Designing a minibinder against a Bacteroides ABC transporter

The target is an ABC transporter from Bacteroides, possibly just one domain of it.

Target sequence: MGTIFDVQKSLNEISSGFGNMVLNEVLRADVPEIIREQLYAGKNGRGKNLRPTYDNDPFFKSAEAGPWRNRAKAYKNWKMKVQPPKIGSFLGFAPRSAETPNLIIKGNFHDSIFAIKTADGINVGSEGFSQSGDIEQKYGQVIYGLSPQAKRYLAEHKLKPAVNAYFKKYGLILK

Starting binder: SEDFDALSDEEVQRRTQEAIDAGESGPFARPPEGDGGPLKPRPPRTDPNDPSVPWPRISPLDVLPDELAELYRALMALS

Predicted structure:
Amino acid sequence: MGTIFDVQKSLNEISSGFGNMVLNEVLRADVPEIIREQLYAGKNGRGKNLRPTYDNDPFFKSAEAGPWRNRAKAYKNWKMKVQPPKIGSFLGFAPRSAETPNLIIKGNFHDSIFAIKTADGINVGSEGFSQSGDIEQKYGQVIYGLSPQAKRYLAEHKLKPAVNAYFKKYGLILK
Amino acid sequence: SEDFDALSDEEVQRRTQEAIDAGESGPFARPPEGDGGPLKPRPPRTDPNDPSVPWPRISPLDVLPDELAELYRALMALS
């Protein structure tokens, strides 16, 4: 760096690259998997159990339930076999209770979760899965949010290390 | 139509798993969580400036610790 112009150019490159690193390389890349872990534990973006629970789901009393009508207990037993509660969630959630949904049967909804970059953040949603609108209406858009536990994990295990590594490339140490 | 009340719980479970694995439509393929159906294209919700887009927005400022949030604001103000 030999001139004021060279210093200004370097600062502009660091500033613009920082925004891309945070939004694309961390948030967009890591948030969908964090939300999948949150949902597998049966939690929404407020850290609360997904509702309705199977015991309270009007589906099981409706004609739409077809063969599952009046069989919420059998459904819970089947779900516990095919989707056993995860012990040791990396978000620190307790194992999902048998009556709490996790929005996974074949995993198509979970696989459909993705993020896009915006000017000042990311938007999270579902692409390529036809039942996403029904899921969103039943369980709320809050399924795409970050709980306090998810925010803590993202900050400590993804954002802080990435910020430190970014500035280290320019010879800067962030305390 | 079939009398579903005559099926055992185990038979309902088995046929549900089979229908989901086969990608079939029908009464066994509609679990309450809605994740059993076939994949279909859905238009992406990709326009960040469309005010009608209902997708939750996540900002780095909602996640970063305070000192890193201040750094983020300062650097974004430069660009």

All structures and binding effects here are model predictions, and experiments might show something different.

The first design carries L75Y/S79F. In the binder's second helix, L75 rests against target S15, F18 and F167, while the terminal S79 grazes target S15. Predicted binding is unchanged, so the start remains the running best. Y75 lies along target S15, S16, G19 and L23, and F79 finds no steady partner. Binder L68 and L71 take up contact with target F18, which may compensate.

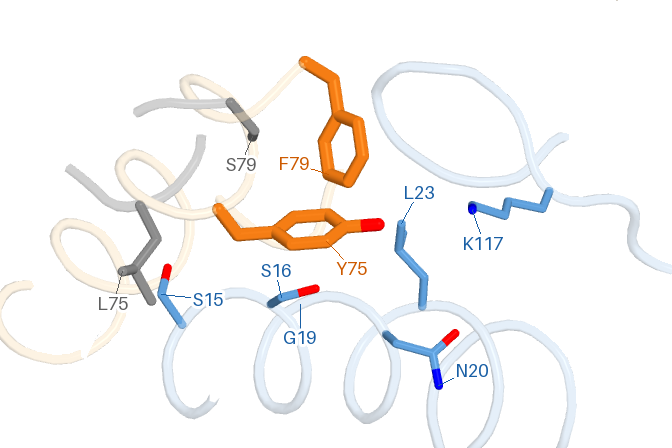
L75Y/S79F near target S15, G19 and L23, with old side chains in gray, new ones in orange and target residues in blue. Only one of the repeated predictions is pictured each time, with dashes for its possible hydrogen bonds; the text counts only contacts that most of the models share.

Next is P38E/L78A. Binder P38 is a loop residue without a steady partner, and L78 in the second helix brushes target N12 and S15. The pair is predicted to be neutral and is set aside. E38 hydrogen-bonds to target S130 through its backbone, so its charge has no evident job. The small A78 suggests that leucine contributed little.

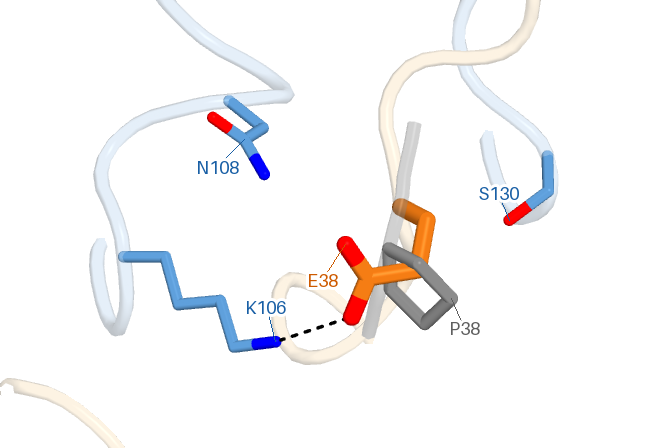
P38E near target K106, N108 and S130.

Q13E/L68Y alters both helices. Binder Q13 lies against target W68 and W78 and hydrogen-bonds to the backbone of A74, while binder L68 touches target K160 and V163. The design ranks level with the start, which stays. E13 trades its hydrogen bond for a salt bridge to target K81, and Y68 adds a hydrogen bond to target N164. Exposed polar contacts compete with water, which may explain the lack of gain.

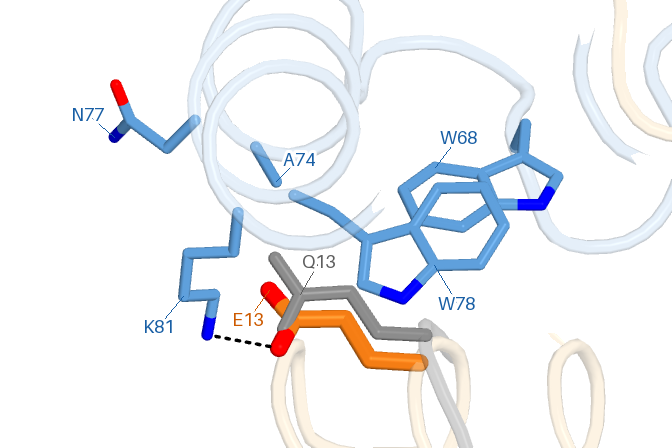
Q13E near target W68, W78 and K81.

In Q13E/M76F, the same glutamine beside the target tryptophans changes along with binder M76, which sits over target G19 from the second helix. Predicted binding is again unchanged, and neither mutation is kept. E13 reaches target K81 as before, but F76 only skims target S15 and G19. The ring apparently finds no pocket to fill.

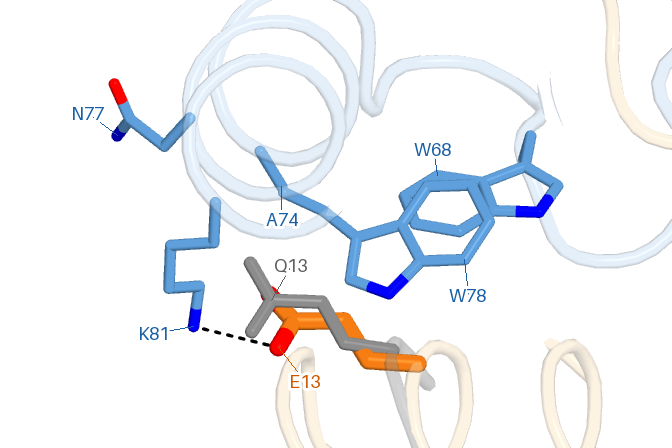
Q13E beside target W68, A74, W78 and K81.

Q13E/G36S pairs that helix mutation with one at binder G36, a loop residue in faint contact with target K106 and Q131. It too is predicted to be neutral and is dropped. S36 just brushes target Q131, and E13 repeats its salt bridge. With three different partners, then, that bridge brings no visible benefit.

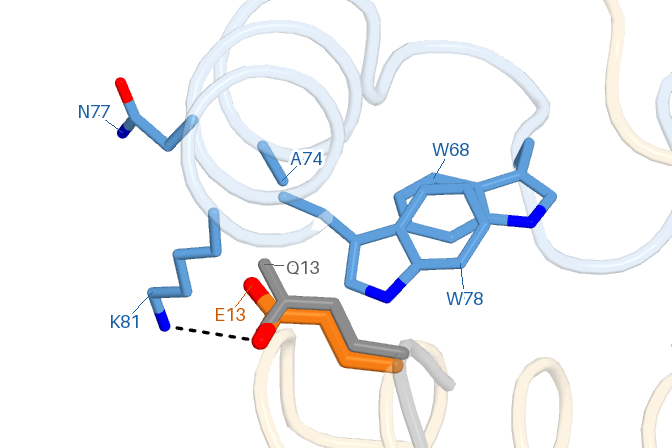
Q13E with target W68, W78 and K81.

Q13V/P44Y removes the amide that bonds to target A74 and replaces a loop proline that grazes target E127. The mutations are predicted to be harmless, but the start stays. V13 still touches target W68 and W78, while Y44 hovers loosely near target F129 and its neighbors. Glutamine, glutamate and valine all cover the tryptophans, so packing probably matters more at position 13 than a particular polar bond.

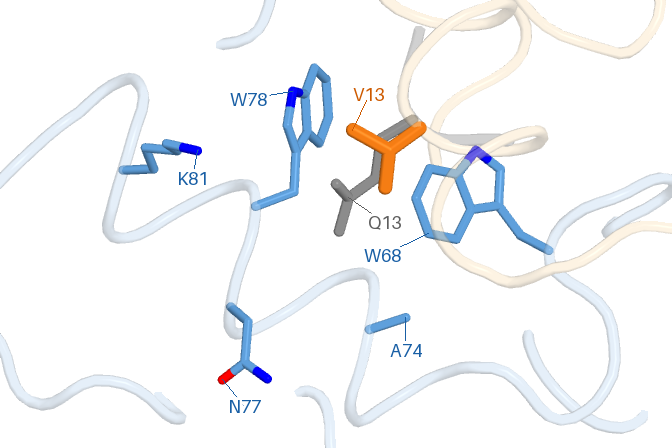
Q13V near target W68 and W78.

L7Y/S8T lies in the binder's opening loop, where the backbone of L7 hydrogen-bonds to target R71 and S8 lightly touches it. The ranking does not move, and the pair is left behind. Y7 and T8 reproduce both contacts, as is plausible when an interaction relies on the main chain.

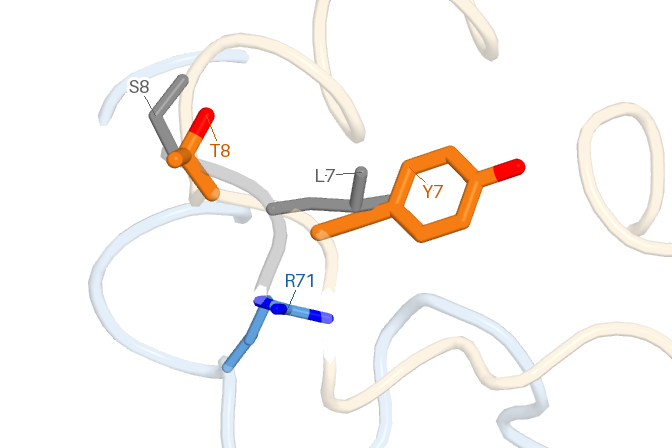
L7Y/S8T beside target R71.

R45L/M76Y changes a loop arginine that brushes target I116 and the methionine over target G19. Predicted binding is unchanged, leaving the start in place. L45 settles onto the hydrophobic target residues F114 and I116, but Y76 leaves G19, and binder R57 loses its salt bridge to target D120. Gains and losses may cancel.

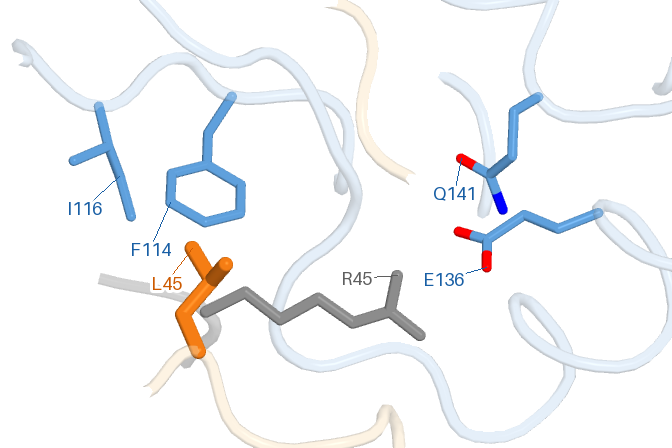
R45L near target F114 and I116.

E33D/L39K falls in the long central loop. Binder E33 hydrogen-bonds to target Y54, Y75 and the backbone of N102 and forms a salt bridge with K79. Binder L39 leans on target N108. The design is predicted to bind more weakly and is discarded. The binder shifts, D33 has no steady partner, and K39 only grazes target E64. Losing that polar network is a likely cost, although either mutation could have caused the shift.

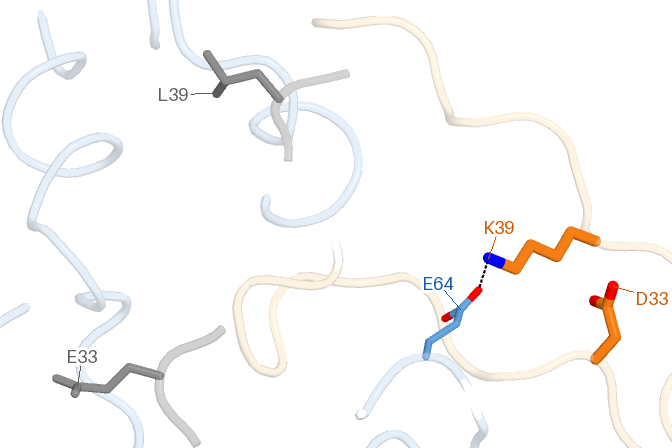
E33D/L39K with target E64, the old binder overlaid on the new pose.

F4M/L64T changes two loop residues: binder F4 covers target G66 and P67, and binder L64 touches target L159. This pair is predicted to be deleterious and is not kept. M4 retains target P67, but T64 loses its contact, the pose moves, and binder P56 loses its backbone pairing with target V124. Threonine may be too short and polar for this hydrophobic spot, though the effect of F4M cannot be separated.

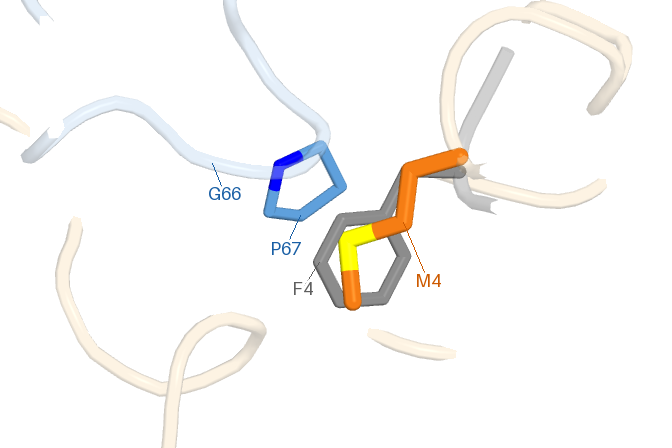
F4M near target G66 and P67.

E33D/P56Y combines the shorter acid at the site of target Y54, Y75 and K79 with a change in the binder's strand. There P56 pairs with the backbone of target V124 and touches Q141 and Y144. Predicted binding is improved, and this becomes the running best. D33 now holds the polar network and adds a hydrogen bond to the backbone of target L103, so aspartate can fit here. Y56 keeps the pairing and extends to target G145. Unlike proline, it has a backbone NH and suits a strand, which may help, but neither mutation is tested alone.

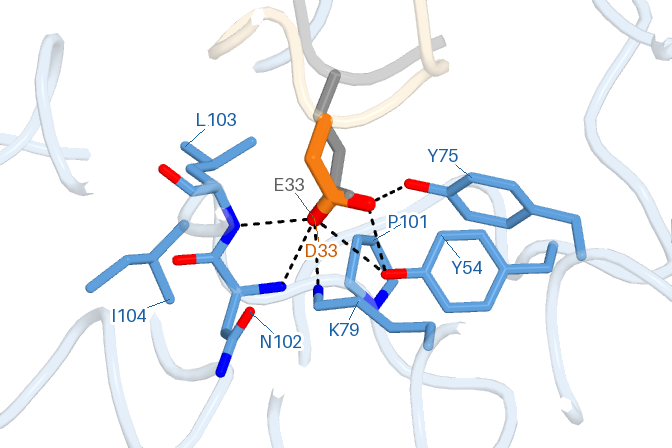
E33D among target Y54, Y75, K79, N102 and L103.

On this new background comes F4Y/P32V. Binder F4 still covers target G66 and P67, and loop residue P32 nestles against target F59, F60 and Y75. The design ranks about the same, so the running best stands. Y4 preserves the phenylalanine's contacts, whereas V32 keeps only target Y75. The contacts do not explain why that loss is tolerated.

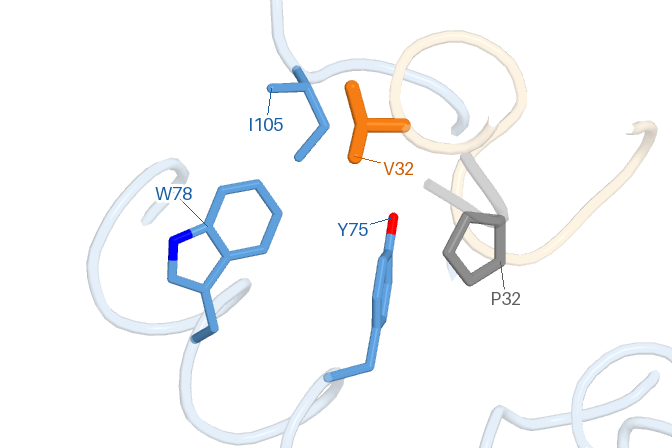
P32V near target Y75, W78 and I105, the old binder overlaid on the new pose.

P31N/K40R alters the central loop, where binder P31 touches target Y75 and I105, and K40 skims target G128 and S130. It is predicted to bind more tightly and becomes the running best. N31 keeps only target Y75, while R40 makes a backbone hydrogen bond with target G128. Nearby, binder R30 engages target E64 and P32 regains target Y54. The benefit may come from the whole loop settling differently, more than from either new side chain.

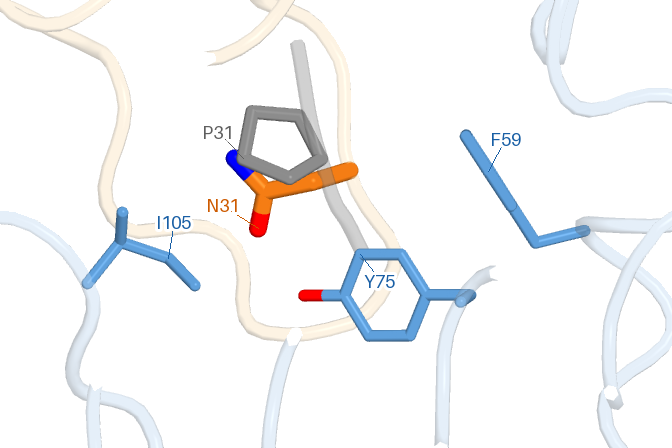
P31N near target F59, Y75 and I105.

P48S/V63Y follows, again in loops. Binder P48 touches target I116 and hydrogen-bonds through its backbone to N123, while binder V63 fits among target L27, K151 and L154. The design ranks worse and is dropped. S48 keeps the hydrogen bond but loses target I116, and Y63 exchanges target L27 and L154 for L146. Tyrosine may be too bulky for this site, and the lost proline packing could also contribute.

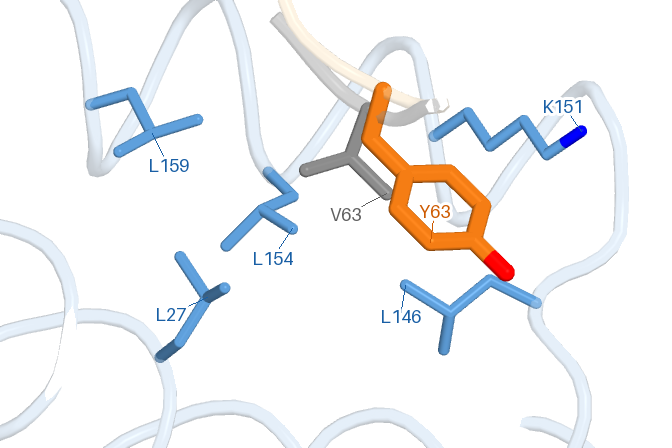
V63Y near target L27, L146, K151 and L154.

In R30P/P65S, both positions lie in loops. Binder R30 rests on target F59 and E64 and hydrogen-bonds to the latter's backbone, while binder P65 touches target A155. The pair is predicted to be harmful, and the running best holds. P30 retains only target F59, and S65 has no steady partner. Proline cannot donate a hydrogen bond and serine loosens the approach to the second helix, so either could be responsible.

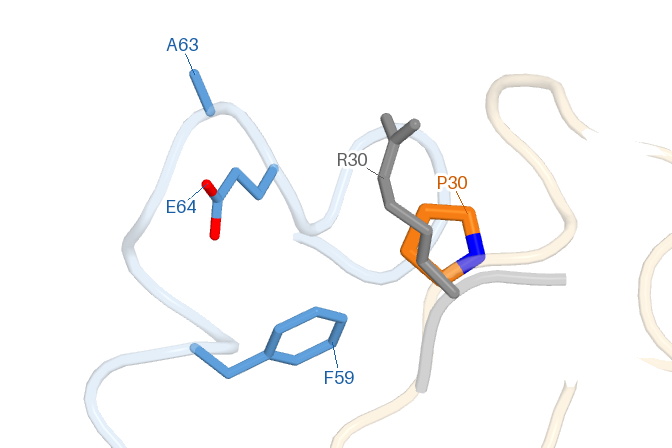
R30P near target F59, A63 and E64.

L7M/Y56F changes the loop residue whose backbone meets target R71 and the strand tyrosine lying on target Q141, Y144 and G145. It is predicted to be neutral and is not adopted. M7 keeps the backbone bond, and F56 keeps the tyrosine's contacts while adding target V142. The hydroxyl at position 56 therefore seems dispensable.

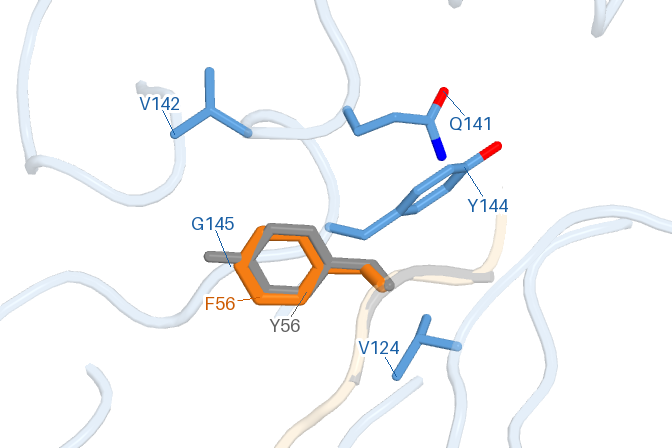
Y56F near target V124, Q141, V142, Y144 and G145.

N31Y/L64Q replaces the loop asparagine against target Y75 and the leucine against target L159. Predicted binding is reduced, and the mutations are discarded. Y31 moves to target I105. Q64 still reaches target L159, but binder L75 loses target F167 and its hydrogen bond to S15. Both polar replacements of L64 occur in designs that rank worse, suggesting a hydrophobic preference, though each comes with another mutation.

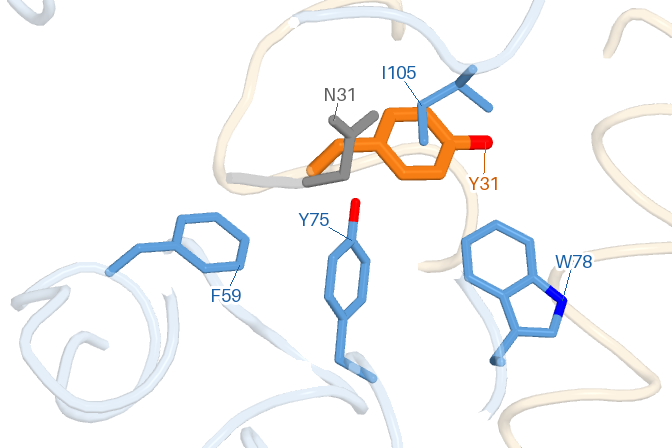
N31Y near target F59, Y75, W78 and I105.

The best design overall carries E33D/P56Y and P31N/K40R. It ranks far better than the start, and its interface is predicted with confidence.

Final binder: SEDFDALSDEEVQRRTQEAIDAGESGPFARNPDGDGGPLRPRPPRTDPNDPSVPWYRISPLDVLPDELAELYRALMALS

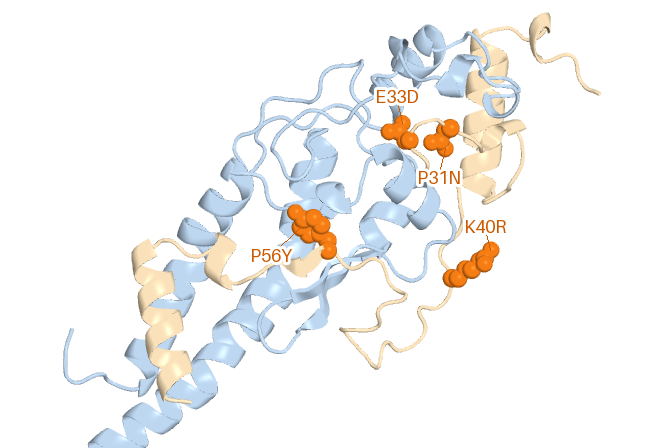
The final complex, with the target in pale blue, the binder in pale orange and the mutated side chains as orange spheres.

The predictions favor a binder that spans several patches of this target. In the central loop, they favor an acid at binder position 33 to meet target Y54, Y75 and K79, with D35 bonding to the target backbone from I105 to F109. Binder R30, N31, L39 and R40 accompany these in the best arrangement. In the strand, they favor backbone pairing with target I122 and V124, supported by binder W55, I58 and either tyrosine or phenylalanine at 56. Compact nonpolar residues at binder positions 63 to 65 suit target L27, L154, A155 and L159. The first helix covers target W68 and W78, and the second presents hydrophobic side chains to target F18, V163 and F167.

Binder positions 7, 13 and 76 tolerate variety, and extra rings or salt bridges at the margins bring no predicted gain. The mutations to avoid, with the caution that each is seen only in a pair, are polar residues at 64 or 65, tyrosine at 31 or 63, proline at 30, lysine at 39, serine at 48 and methionine at 4.